# Side-chain replacements in a minibinder against an Rrf2 regulator

A leucine flanked by phenylalanines lies amid lysines and arginines on the target, an Rrf2 family transcriptional regulator from Candidatus Magasanikbacteria. All structures and binding outcomes here are computed, not measured.

Target: MFLINKQVDYAVQFLLVLASLPKKESLSLRIFSQNRNISFLFLQKIARALKAAGFIDASKGVRGGYFLKVDSQEITLKTVVEALEGKYNALACMKDSYDCPVTQLCLSKNVLSQVQMDILHTMEKYTLSKMATYK

Starting 89-residue minibinder: GEDEEEEDEIAFEEERKFSPEARARWREFEDLYEEFMDAEDDGESPEKIAAARRKARRMLRRLARSKDPALSRVAFRTGARLGLLYLDQ

Modelled complex:
């Protein structure tokens, strides 16, 4: 499974559009769906996860739509991935709840743990505001 | 996993082929399902949440029985994925 999948891709696209909105404006999920030719139901799933993570909120009523709840500098690629997929683990034995039967003898855990940390650190550097600077 | 992602892609590709009439009926379901999700997220009473879910389910069942084969197929697959339709319901 790729760490950056279609769900993460669409979430980043949606968040980038929200970050570009003038103050007090919101974006209709259906308009975003139509403009990008993305399934509305799939986007509803994504929006629900991003709202639960505290990144966005919705205006209710006829003019309903989404807006960023936090500053774009407070959202990172790491936190978006975590909101949609859960915490990243390169190996099952790196999960907090996993009890590995060979923990003291596992030769690969140290180097793969470092690789995981490097990946997470890299993703954390990409704030939504930084991602918005790419053309 | 990958099997679930492939099912989402297949359903979406079929949606893009809807006639204007089928798309309008499908949009009606999408709006009802959004109302159900909003009721859950807003912490409405269990009775209100169940009523919204039944409304969405009834519309989806009607679409699954449509004479339009693309609409019927998408409705049935979506209903199975969302837990709104089962074979014996």
């Amino acid at each position: 499974m790729f760490l950056i999948n279609k769900q993460v891709d669409y979430a980043v696209q949606f968040l980038l559009v929200l970050a570009s909105l003038p103050k007090k404006e919101s974006l209709s999920l259906r308009i975003f769906s139509q403009n990008r030719n993305i399934s509305f139901l799939f986007l509803q799933k994504i929006a629900r996860a991003l709202k639960a993570a505290g990144f966005i909120d919705a205006s209710k009523g006829v003019r309903g739509g989404y807006f960023l709840k936090v500053d774009s500098q407070e959202i990172t690629l790491k936190t978006v991935v975590e909101a949609l997929e859960g915490k990243y683990n390169a190996l099952a034995c790196m999960k907090d709840s996993y009890d590995c039967p060979v923990t003291q003898l596992c030769l690969s855990k140290n180097v793969l743990s470092q690789v995981q940390m490097d990946i997470l650190h890299t993703m954390e550097k990409y704030t939504l505001s930084k991602m918005a600077t790419y053309k | 996993g990958e099997d679930e992602e492939e099912e989402d892609e297949i359903a979406f590709e079929e949606e893009r082929k809807f006639s204007p009439e089928a798309r309008a009926r499908w949009r009606e379901f999408e709006d009802l399902y959004e109302e159900f999700m909003d009721a859950e997220d807003d912490g409405e009473s269990p009775e209100k949440i169940a009523a919204a879910r039944r409304k969405a389910r009834r519309m989806l069942r009607r679409l699954a029985r449509s004479k339009d084969p693309a609409l019927s197929r998408v409705a049935f697959r979506t209903g199975a994925r969302l837990g709104l339709l089962y074979l014996d319901q």

Each step alters the parent sequence, meaning the best binder so far, and is compared with it.

## Step 1: D8->S, E9->Y, M37->F

Problem: What happens to predicted affinity when these replacements enter the binder?

Solution: It falls. In the parent sequence, D8 grazes target F42, E9 forms a salt bridge with target K6, and M37 rests against target Q44 and R48. The variant cannot be placed reliably, and no single replacement can be blamed.

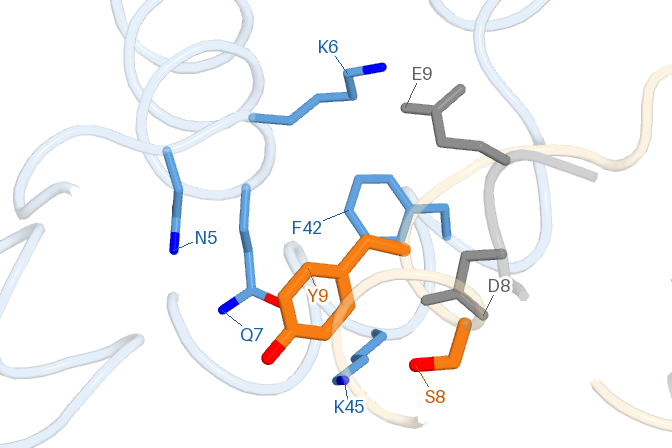
E9->Y and D8->S overlaid on the parent pose near target K6 and F42, with old side chains gray, new ones orange and target residues blue. Dashes in these pictures mark polar contacts in a single prediction; a bond that most other predictions lack is treated as absent in the text.

## Step 2: E40->Y

Problem: Will E40->Y let the binder engage the target more strongly in the model?

Solution: No, less strongly. E40, on helix 2, pairs with target R48. Tyrosine leaves the pose uncertain, perhaps because its bulky ring fits poorly.

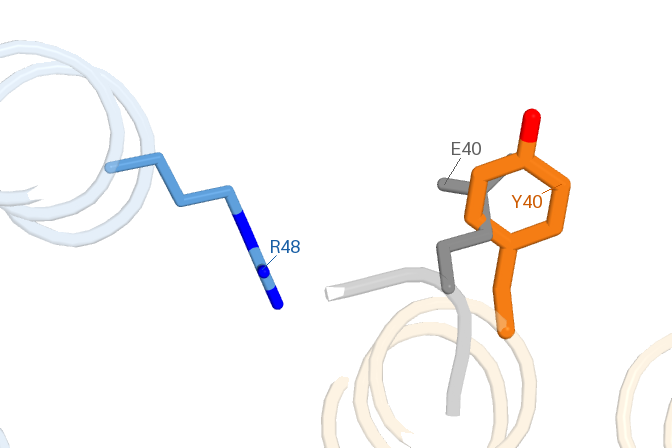
E40->Y beside target R48.

## Step 3: E30->Y, D31->Y, E34->Y

Problem: Is this trio expected to enhance or reduce affinity?

Solution: It is expected to reduce it greatly. Binder E30 and D31 pair with target R30, while E34 skims target F40 and Q44. No dependable pose emerges, plausibly because neutral rings replace acids facing a positive charge.

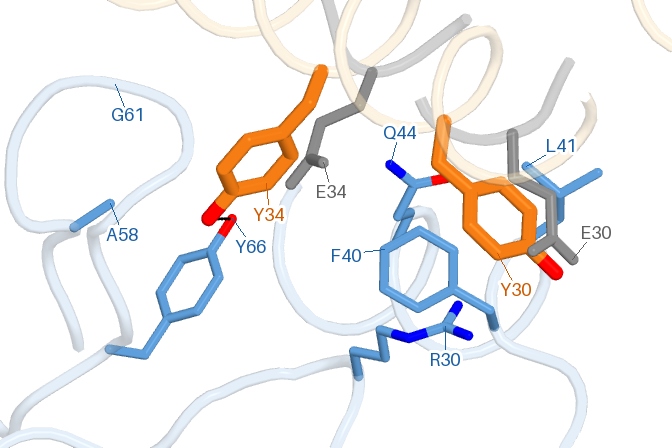
E30->Y and E34->Y near target R30, F40, L41 and Q44.

## Step 4: E30->Q

Problem: Is predicted binding diminished in the E30->Q variant?

Solution: Yes, diminished. Glutamine still lies against target F40 and L41, but the salt bridge to target R30 becomes a hydrogen bond. With shape nearly unchanged, the charge appears to matter.

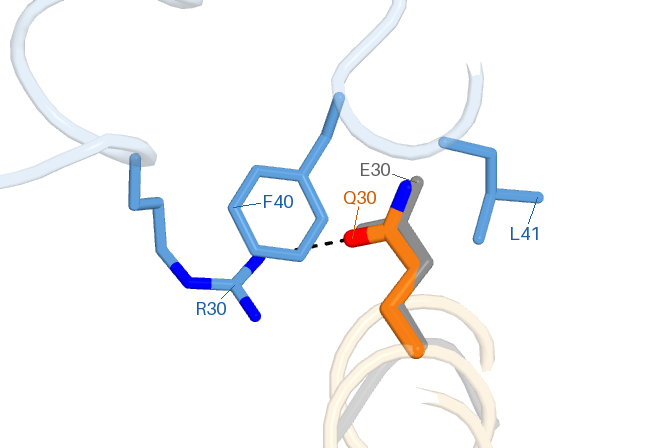
E30->Q with target R30, F40 and L41.

## Step 5: F12->H, Y33->H

Problem: Is predicted binding enhanced by these histidines?

Solution: Yes, enhanced. H12 keeps phenylalanine's packing against the target's N37, I38 and S39 loop and adds hydrogen bonds to N37's side chain and backbone. H33, like tyrosine, touches target L41, and binder E5 gains contact with target F42. A polar ring seems to suit the loop, though neither replacement is tested alone. Both carry forward.

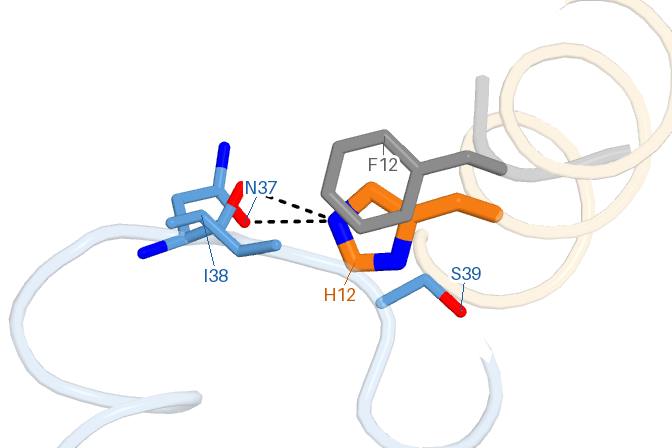
F12->H against target N37, I38 and S39.

## Step 6: E30->N

Problem: What happens to computed affinity with E30->N?

Solution: It falls steeply, and the pose is unresolved. Asparagine lacks both glutamate's charge and its reach, probably compromising the contacts with target R30, F40 and L41.

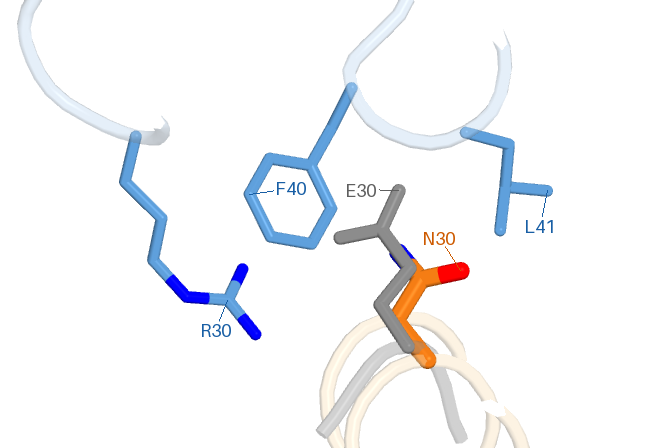
E30->N near target R30, F40 and L41.

## Step 7: E30->Q, D31->S

Problem: Will this pair give stronger predicted engagement?

Solution: No, far weaker, with no reliable pose. Both acids that pair with target R30 become neutral. The drop exceeds that for E30->Q alone, suggesting that D31 contributes too, although the parent sequences differ.

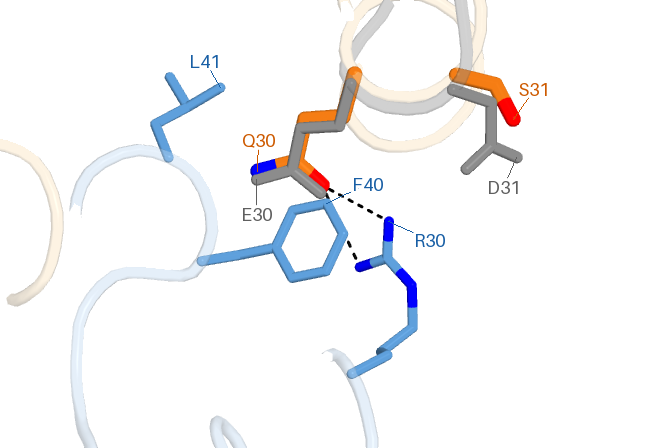
E30->Q and D31->S near target R30, F40 and L41.

## Step 8: E4->D

Problem: Is E4->D expected to enhance or reduce affinity?

Solution: It is expected to do neither. The shorter acid on helix 1 gives up a salt bridge and only brushes target K45, while binder E5 gains packing against target K6. That bridge appears dispensable. The parent sequence stays.

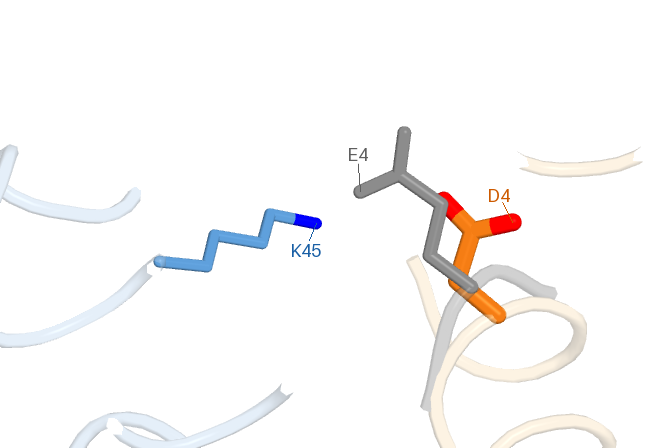
E4->D beside target K45.

## Step 9: E5->D, R27->K, E30->I

Problem: Is modelled binding diminished in this variant?

Solution: Yes, severely, leaving no trustworthy pose. In the parent sequence, E5 touches target F42 and hydrogen-bonds to target Q7's backbone, while R27 lies against target R30. Lysine keeps that clash of charges, and isoleucine removes E30's acid. The latter fits earlier losses but is not isolated here.

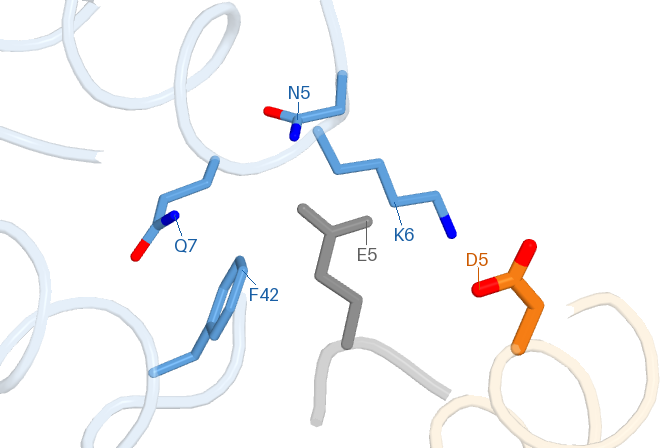
E5->D overlaid on the parent pose near target N5, K6, Q7 and F42.

## Step 10: D8->Y

Problem: Is predicted binding enhanced by D8->Y?

Solution: Yes, enhanced. On helix 1, aspartate meets only target F42, whereas tyrosine spreads across target L41, F42 and K45. Its ring probably covers exposed hydrophobic surface better. Binder E30 loses contact with target L41, and binder E5 no longer sits near the like-charged target E85. Y8 carries forward.

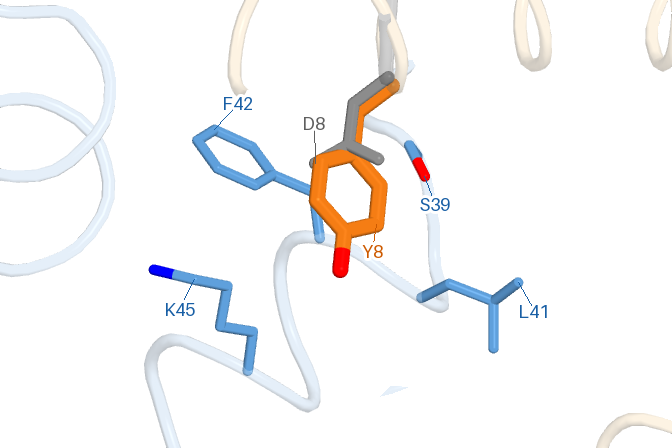
D8->Y with target S39, L41, F42 and K45.

## Step 11: A11->E, R27->E

Problem: What happens to predicted affinity with these glutamates?

Solution: It holds steady. Position 11 has no lasting target contact either way. E27 turns repulsion from target R30 into a salt bridge, binder E30 regains target L41, and binder H33 and E30's backbone hydrogen-bond to target Q44. These contacts do not explain the flat result. Neither replacement is kept.

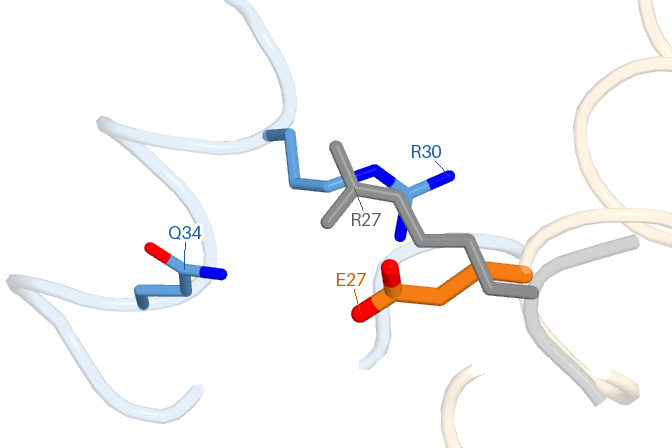
R27->E near target R30 and Q34.

## Step 12: R27->E, M37->T, F76->S

Problem: Will these replacements let the modelled binder engage more strongly?

Solution: Yes, more strongly. E27 removes the like charge beside target R30 and rests against it, here without a salt bridge. T37 keeps methionine's contact with target R48 but leaves Q44. Position 76, on helix 4, makes no stable target contact before or after. Binder E30 gains packing against target R30 and L41, and binder H33 against L41. Credit cannot be divided, and all three carry forward.

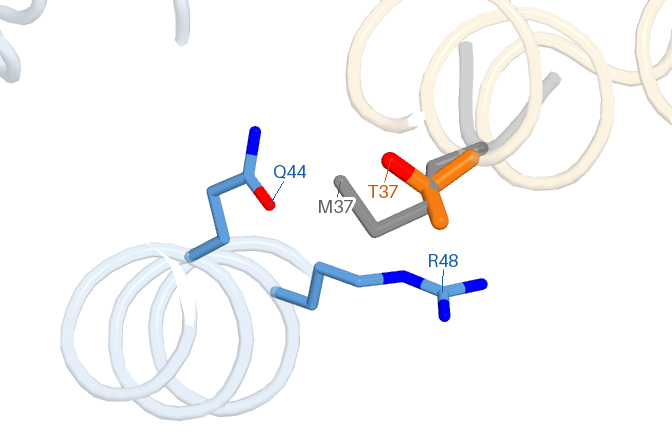
M37->T near target Q44 and R48.

## Step 13: E30->P, E40->D

Problem: Is this pair expected to enhance or reduce affinity?

Solution: It is expected to reduce it sharply. D40 preserves the bridge to target R48. P30 still touches target F40 and L41, and its backbone hydrogen-bonds to Q44, but it loses target R30. Binder H33 also loses target L41 and Q44, and binder E34 loses Q44. Proline is the likelier cause, since it removes the charge and may distort helix 2.

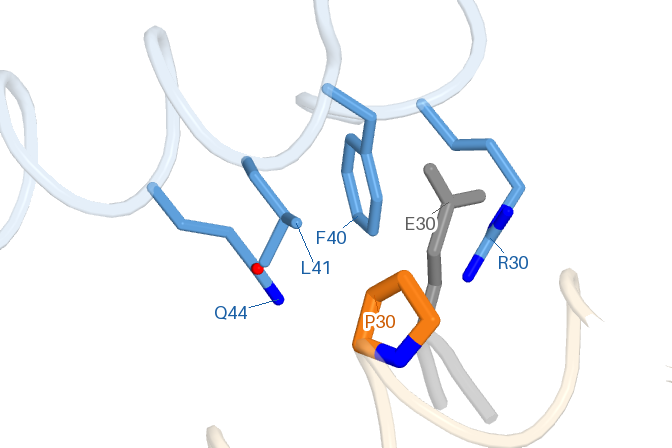
E30->P with target R30, F40, L41 and Q44.

## Step 14: A11->E, E40->I

Problem: Is predicted binding diminished in this variant?

Solution: No, it is about the same. E11 makes no persistent contact, and I40 merely grazes target R48. The lost bridge seems expendable, so tyrosine's cost in step 2 may reflect shape more than charge. The parent sequence stays.

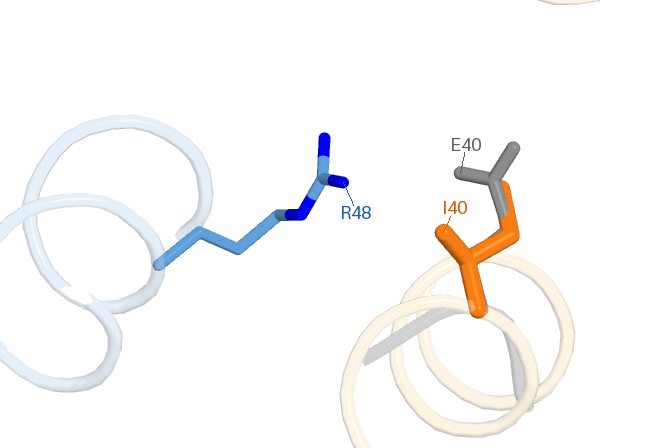
E40->I beside target R48.

## Step 15: R16->E

Problem: Is computed binding enhanced by R16->E?

Solution: No, it is essentially unaltered. On helix 1, arginine hardly reaches target N37, while glutamate hydrogen-bonds to it. An exposed bond may gain little over bonding to water. R16 stays.

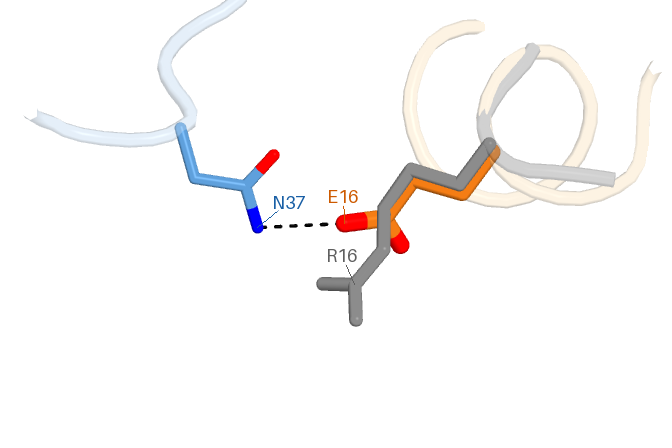
R16->E beside target N37.

## Step 16: A11->E, R16->Q, R58->K

Problem: What happens to predicted affinity with these replacements?

Solution: It holds steady. Q16 also hydrogen-bonds to target N37 without evident benefit, while positions 11 and 58 have no regular target contact. None is kept.

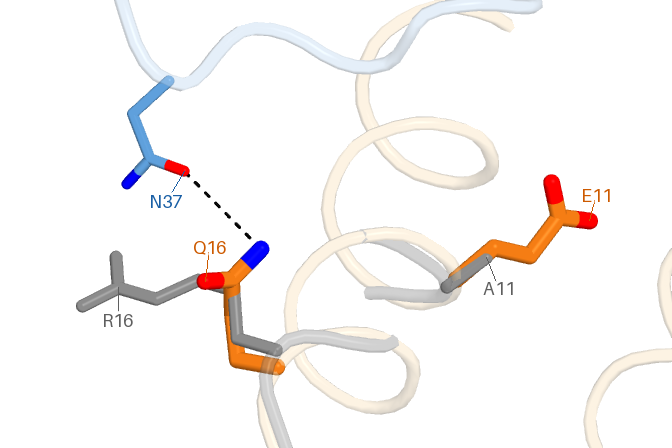
R16->Q and A11->E, shown with target N37.

## What the target wants from a binder

The best design comes from step 12 and carries D8->Y, F12->H, R27->E, Y33->H, M37->T and F76->S. It is predicted to bind far better than the start, with a confidently modelled interface.

Final sequence: GEDEEEEYEIAHEEERKFSPEARARWEEFEDLHEEFTDAEDDGESPEKIAAARRKARRMLRRLARSKDPALSRVASRTGARLGLLYLDQ

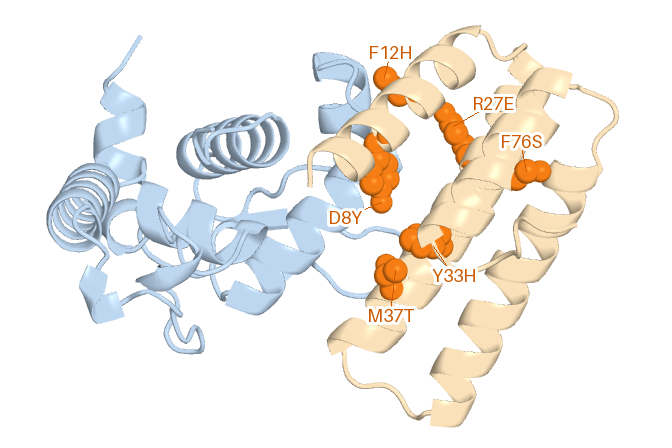
The final complex, with target pale blue, binder pale orange and side chains changed from the start as orange spheres.

The predictions favor acids on binder helix 2 facing target R30: above all E30, which supplies both charge and reach, and probably D31. On helix 1, they favor tyrosine at 8 over target L41, F42 and K45. Histidine at 12, bonding to target N37, and at 33, meeting target L41 and Q44, are favored as a pair. E27, T37 and S76 are supported only as a group.

Other binder acids complete the modelled interface: E4 pairs with target K45, E9 with K6, E40 and D41 with R48, and D42 with K51. The bridges from positions 4 and 40 appear optional, and the replacements tried at 11 and 16 add little. The predictions argue against tyrosine at 40 and, most consistently, against removing the glutamate at 30.